A tyrosine on a strand of small ribosomal subunit protein bS16 marks the site targeted here. Around it lie a second tyrosine, leucines, a helix with several polar side chains, and a scattering of arginines. The binder is a helical miniprotein of 92 residues. Every structure and every effect on binding described here is computed rather than measured.

Target sequence: MVKLRLKRFGRRNRSHYRITAVDGRRPRDSRVLEELGWYDPRAKTADQQVSLNRERIEHWLSVGAQPSDTLRNLLVRHGIVVRNK

Starting binder sequence: SYPPALQRLWNSVFPFVFDVEKNPELPAEIHRLGKRILRALDEEDYDELARLVKAMKKEVAKVHDEWLELMLEEIERNIKEAKREQAKAAAQ

The predicted pose of the binder on its target:
């Protein structure tokens, strides 16, 4: 089962995030299947705050990958339709 | 495409709800409030958002998580700014 996962990086008050597709069936040996983008809420310009590979994200969603609620909200705010609420 | 104040509000809420999501040991009410906060933000219902954040502050105080408390203070400041920007736009 593929999950769309956020991973946090950076300092406590300067967090940034990467969005990945991972194989959720092997948590200990989870491998990143694909890098899907990043989000930096503290970036100085709007152009540097988010990057989403829309086509690949929509592909994984179409085959049943489930994002967390927080990731779902980020995707929807950037125009990516997420089914199966 | 969002007004700057709404963007700042969203950028402060995201780290908070992410931290709640990542900690399954937090009480169920905190998780429920986090989901409602995201919905209120999506709907741009700032009065509801302010009410939910106030309720969340009360619940987070019970678990003594100073980092979550600091993030909620920033979120409250950003709600006030977003409401001011909304009021300015309506007064044109």
């Amino acid at each position: 089962m593929v999950k769309l996962r956020l991973k946090r990086f950076g300092r406590r008050n300067r967090s940034h995030y990467r969005i990945t597709a991972v194989d959720g069936r092997r948590p200990r040996d989870s491998r990143v299947l694909e890098e899907l983008g990043w989000y930096d809420p503290r970036a100085k310009t709007a152009d540097q705050q988010v990057s989403l590979n829309r086509e690949r994200i929509e592909h994984w969603l179409s085959v049943g990958a489930q994002p967390s609620d927080t990731l779902r909200n980020l995707l929807v705010r950037h125009g990516i339709v997420v089914r199966n609420k | 495409s969002y007004p700057p104040a709404l963007q700042r509000l969203w950028n402060s809420v995201f780290p908070f709800v992410f931290d709640v999501e990542k900690n399954p040991e937090l009480p169920a009410e905190i998780h429920r409030l986090g989901k409602r906060i995201l919905r209120a933000l999506d709907e741009e219902d700032y009065d509801e958002l302010a009410r939910l954040v106030k309720a969340m502050k009360k619940e987070v105080a019970k678990v003594h998580d100073e980092w979550l408390e600091l993030m909620l203070e920033e979120i409250e400041r950003n709600i006030k700014e977003a409401k001011r920007e909304q009021a300015k736009a309506a007064a044109q």

That tyrosine, the target's Y39, faces binder helix 1, while helices 2 and 4 make further contacts. All mutations are in the binder, and each design is made from and compared with the reference, the best design so far.

The first design is N11→F/L41→E. On helix 1, N11 hydrogen-bonds to target Y39 and Q49 and rests against P41; on helix 2, the backbone of L41 bonds to target R77. The pair comes out far behind in the prediction, with no reliable placement on the target. Phenylalanine cannot replace asparagine's side-chain hydrogen bonds, which may contribute.

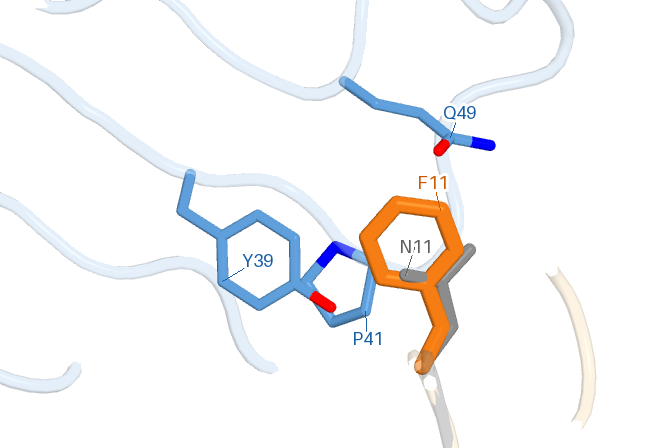
N11→F overlaid on the reference pose, with the old side chain gray, the new one orange, and target Y39, P41 and Q49 blue. Each close-up shows one of several predicted models, with close polar atoms joined by dashes; the text follows the consensus of the predictions, so the two can differ.

W10→I/F18→A replaces two aromatics on helix 1: W10 lies against target L74 and R77, and F18 against L6, R8 and Y17. Predicted binding is about the same. I10 still touches target R77, whereas A18 only grazes the surface, so neither ring appears essential.

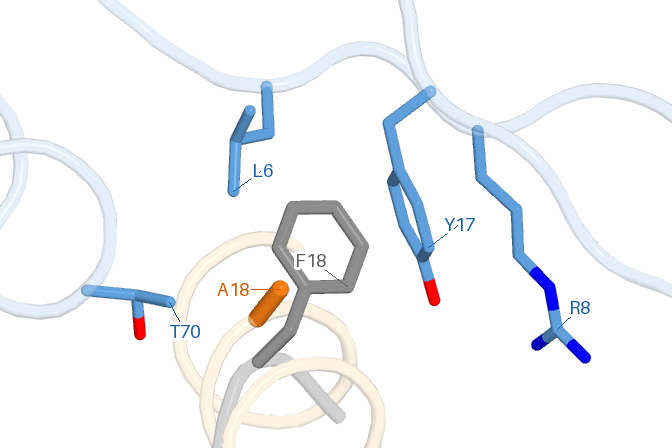
F18→A with target L6, R8, Y17 and T70.

In Q7→M/D19→R, also on helix 1, the original glutamine hydrogen-bonds to target Q49 and the aspartate forms a salt bridge with target R8. This design is predicted to bind much more weakly, and its pose is uncertain. Repulsion between arginines is a plausible cause, though the loss of the glutamine could also matter.

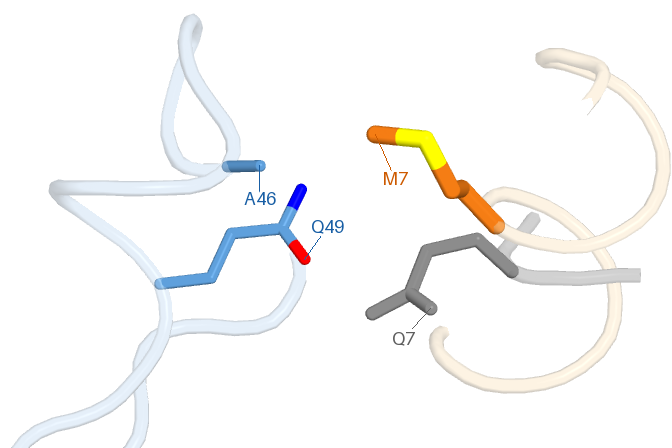
Q7→M overlaid on the reference pose, with target A46 and Q49.

W10→I/V17→L again replaces the tryptophan beside target L74 and R77, and lengthens a helix 1 valine touching target T70. It comes out far ahead in the prediction and becomes the reference. I10 and L17 keep the contacts with target R77 and T70, respectively, while binder F18 gains target Y39 and binder K22 bonds to the backbone of target L6. Since the earlier I10 design changed little, leucine may be seating the helix better, although neither mutation is tested alone.

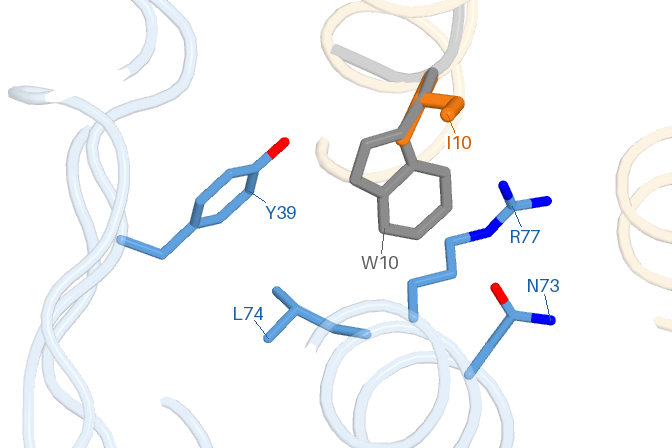
W10→I with target Y39, N73, L74 and R77.

Next is F14→V/K35→R. F14, on helix 1, sits among target Y39, T70, N73 and L74, while K35, on helix 2, only brushes target D69. The mutations are predicted to diminish binding greatly. No dependable pose emerges, but valine may be too small for the space the ring fills.

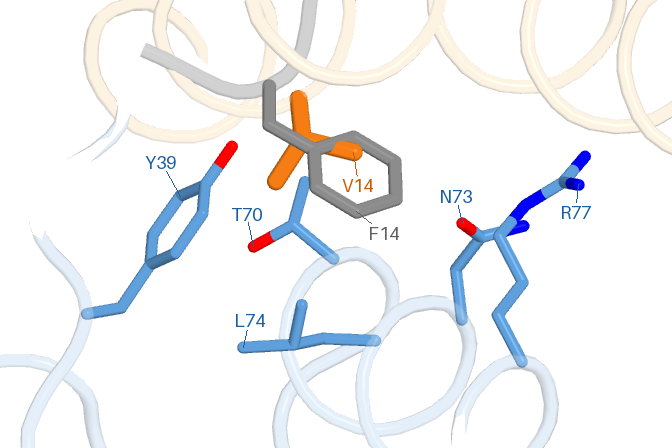
F14→V with target Y39, T70, N73, L74 and R77.

L17→N/E21→K alters two helix 1 residues resting on target T70. E21 also hydrogen-bonds to target S68 and T70, despite the like charge of nearby D69. The prediction puts this design far behind, without settling on a pose. Lysine might seem to suit D69, but lost hydrogen bonds or lost leucine packing probably outweigh any attraction.

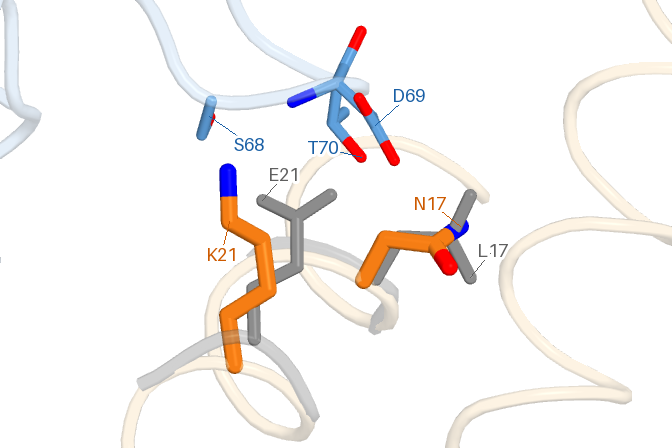
L17→N/E21→K overlaid on the reference pose, with target S68, D69 and T70.

F14→W/W67→R enlarges the ring beside target Y39 and replaces a helix 4 tryptophan lying on the target's loop residues R12 and N13. Binding is predicted to be much weaker, and the placement is unreliable. Crowding at position 14 and repulsion from target R12 are both possible.

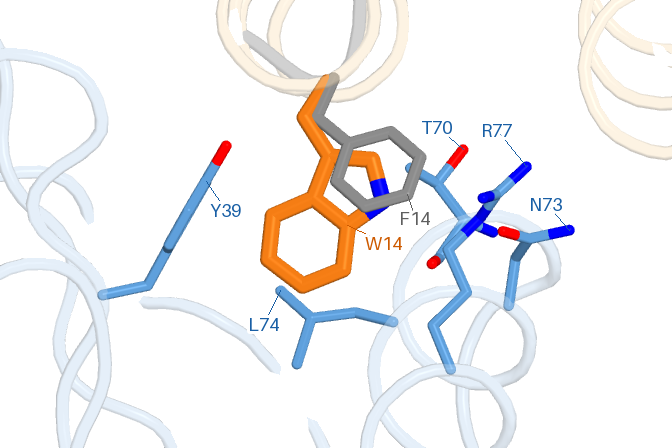
F14→W overlaid on the reference pose, with target Y39, T70, N73, L74 and R77.

F14→V/W67→N puts smaller side chains at the same contacts, by target Y39 and the R12 loop. This design also falls far behind in the prediction. V14 retains target Y39 and T70 but loses N73 and L74, and N67 leaves the loop, scarcely reaching target R8. Poorer packing at either site could explain the result.

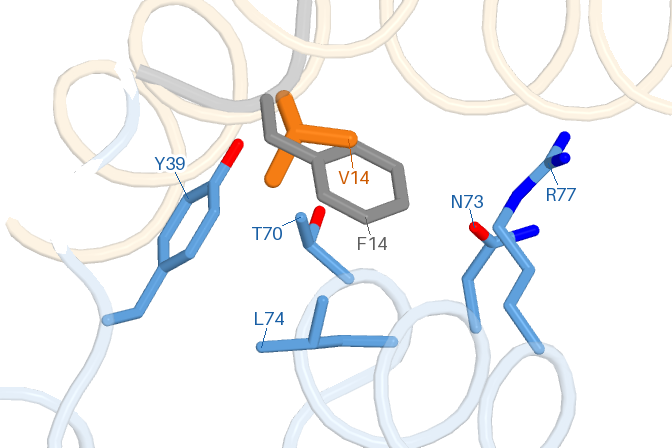
F14→V with target Y39, T70, N73, L74 and R77.

F14→Y/P15→I adds a hydroxyl to the ring by target Y39 and replaces the adjacent proline, which touches target P41. The pair is predicted to bind far more weakly. With no trustworthy pose, contacts cannot tell us why; the hydroxyl may fit poorly, or removing proline may reshape helix 1.

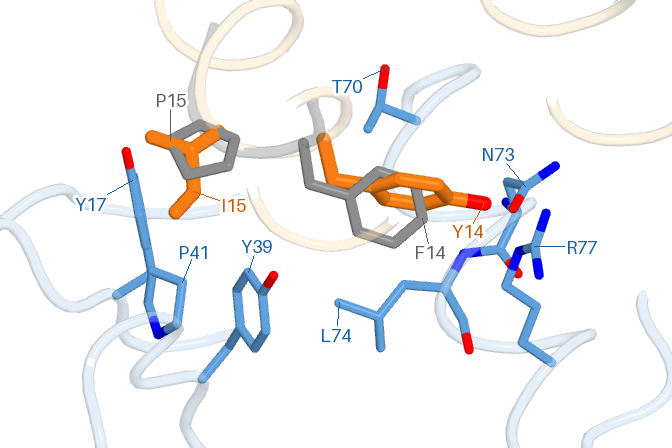
F14→Y/P15→I overlaid on the reference pose, with target residues including Y17, Y39, P41 and L74.

In F14→E/D42→N, an acid replaces the ring between target Y39 and L74, and an amide replaces a helix 2 aspartate salt-bridged to target R77. Predicted binding drops sharply, leaving the pose unresolved. Burying a charge in a largely nonpolar spot is a likely cost.

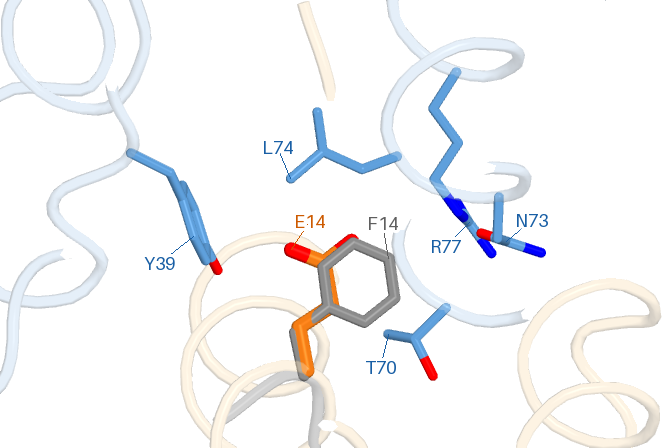
F14→E overlaid on the reference pose, with target Y39, T70, N73, L74 and R77.

W67→E/L70→E places two acids on helix 4, where W67 lies on target R12 and N13 and L70 has no lasting target contact. The mutations are predicted to boost binding, and both enter the reference. E67 forms a salt bridge with target R8, while binder E70 and E66 pair with target R12. Charge complementarity probably serves this arginine-rich patch better than hydrophobic bulk does.

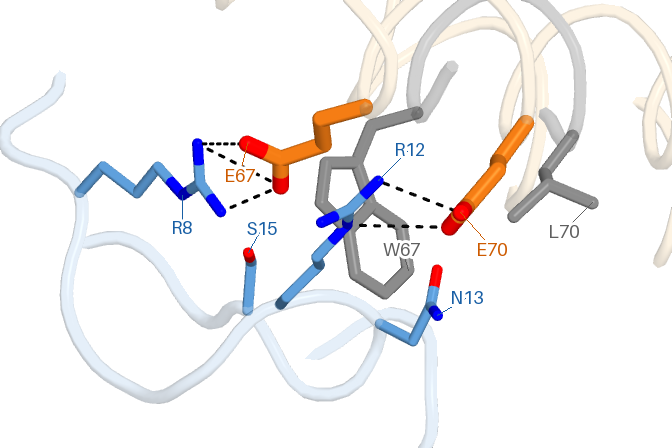
W67→E/L70→E with target R8, R12, N13 and S15.

F14→Y/L17→V changes the ring, whose contacts now extend from target Y39 to R77, and restores valine in place of the leucine on target T70. The design comes out far behind in the prediction. Y14 adds hydrogen bonds to target N73 and the L74 backbone, yet binder F18 loses target Y39, T70 and L71. The new bonds apparently fail to compensate for altered packing, which either mutation could cause.

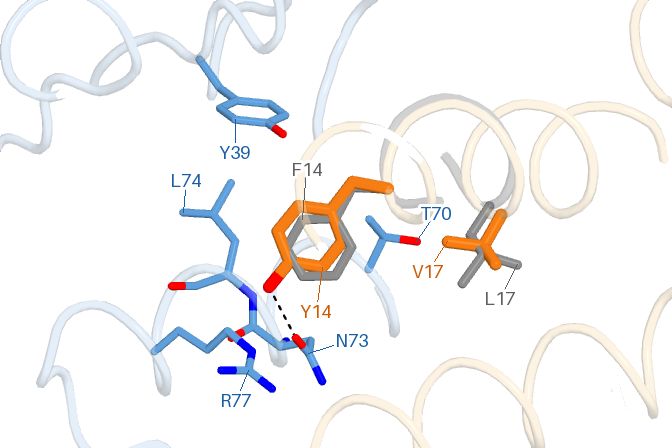
F14→Y/L17→V with target Y39, T70, N73, L74 and R77.

N11→L/E21→K exchanges the asparagine bonded to target Y39 and Q49 and the glutamate bonded to target S68 and T70. It is predicted to bind much more weakly and has no credible pose. Every design altering either residue fares badly, suggesting that their hydrogen bonds help position helix 1.

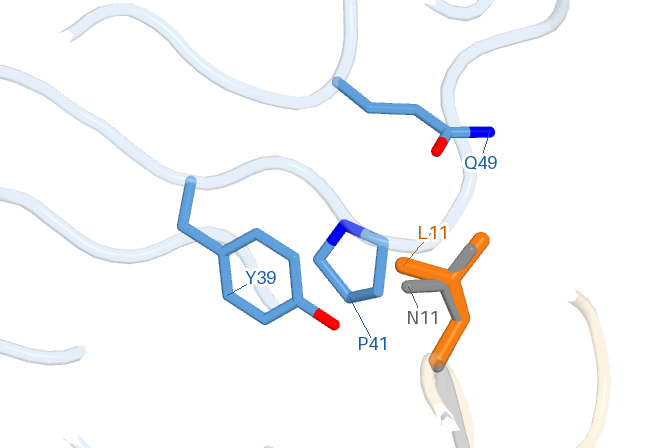
N11→L overlaid on the reference pose, with target Y39, P41 and Q49.

F14→L/D42→N makes the side chain beside target Y39 aliphatic and neutralizes the partner of target R77. The prediction is about level with the reference, which stays. L14 touches target T70 and L74, while N42 makes only glancing contact. Leucine seems an adequate filler, and tolerance of N42 here points to E14 as the earlier problem.

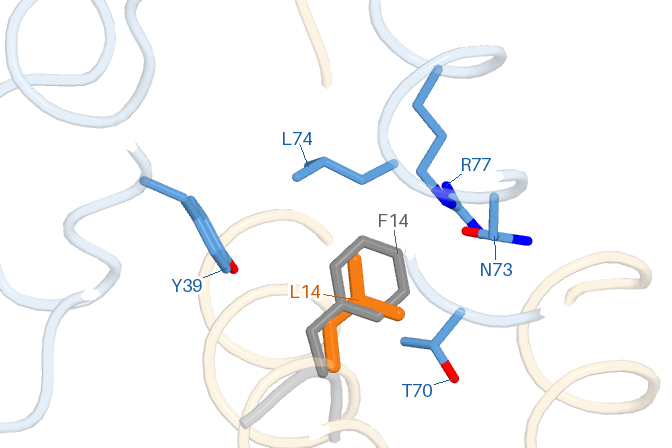
F14→L with target Y39, T70, N73, L74 and R77.

D19→E/D42→N lengthens the acid that engages target R8 and Y17, and again removes the charge facing target R77. Predicted binding hardly moves, and neither mutation is kept. E19 preserves both the salt bridge and the hydrogen bond, suggesting that charge matters more than length there.

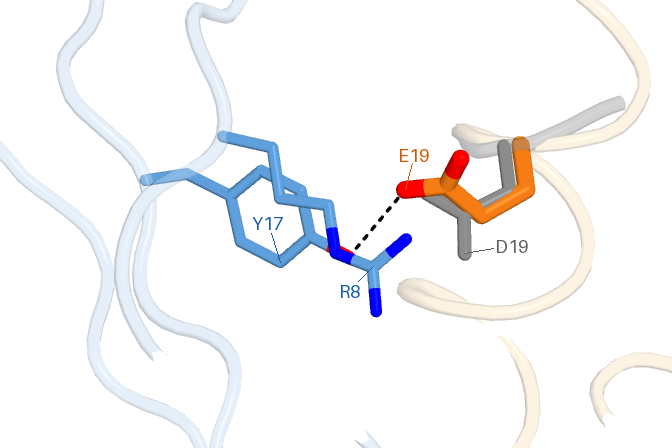
D19→E with target R8 and Y17.

K22→N/K35→I replaces two lysines: K22, on helix 1, now has no persistent target contact, and K35 just brushes target D69. This design comes out ahead in the prediction and becomes the reference. N22 hydrogen-bonds to the backbone of target L6, the backbone of binder P15 bonds to target Y17, and I35 remains marginal. The new bonds may explain the gain, but a contribution from isoleucine cannot be excluded.

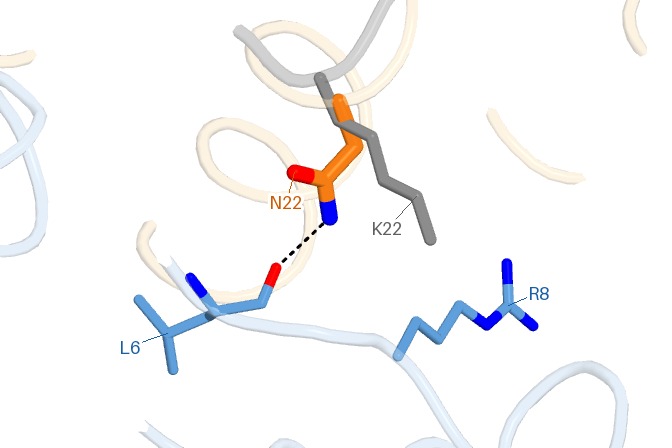
K22→N with target L6 and R8.

F14→I/F18→N removes two rings that share target Y39, T70 and L74, with F18 also covering target L6, Y17 and L71. Predicted binding is essentially unchanged, so the reference stands. I14 touches target Y39 and N73, and N18 hydrogen-bonds to target T70 and the L6 backbone, perhaps offsetting the lost packing.

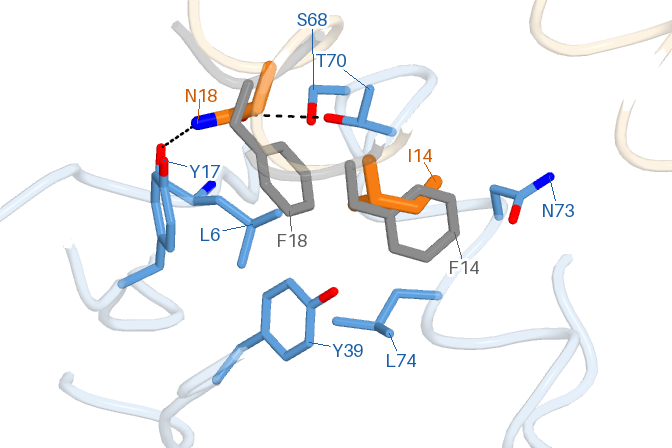
F14→I/F18→N with target residues including L6, Y39, T70 and N73.

The best design overall carries W10→I/V17→L/K22→N/K35→I/W67→E/L70→E. It is predicted to bind far more tightly than the start, and its interface is modelled with confidence.

Final binder sequence: SYPPALQRLINSVFPFLFDVENNPELPAEIHRLGIRILRALDEEDYDELARLVKAMKKEVAKVHDEELEEMLEEIERNIKEAKREQAKAAAQ

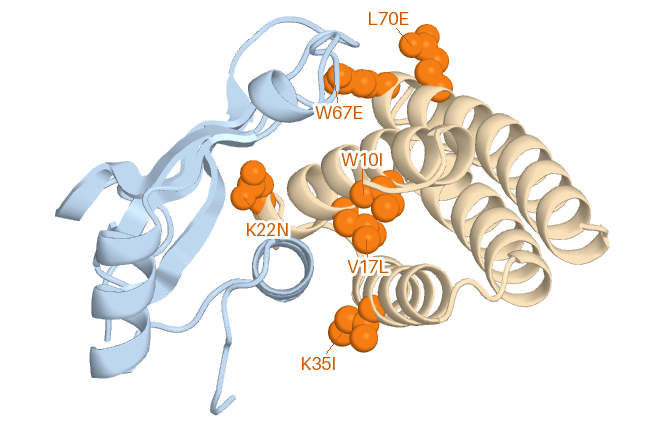
The whole final complex, with the target pale blue, the binder pale orange, and side chains that differ from the start as orange spheres.

The predictions favor a binder whose helix 1 lays hydrophobic side chains against target Y39, T70 and L74. Binder position 14 suits phenylalanine and tolerates leucine or isoleucine, and leucine is favored at 17, alongside isoleucine at 10. Position 18 is more permissive than its broad contacts suggest. Around this core, the favored binder residues are polar: N11 for target Y39 and Q49, an acid at 19 for target R8, E21 for target S68 and T70, and N22 for the target's L6 backbone. On helix 4, glutamates at 67 and 70 complement target R8 and R12, whereas the salt bridge from helix 2's D42 appears dispensable.

Because the mutations come in pairs, these single-position preferences remain inferences. With that caution, the predictions argue against valine, tryptophan, tyrosine or glutamate at binder position 14, hydrophobic replacements for N11, and positive charge at 19, 21 or 67.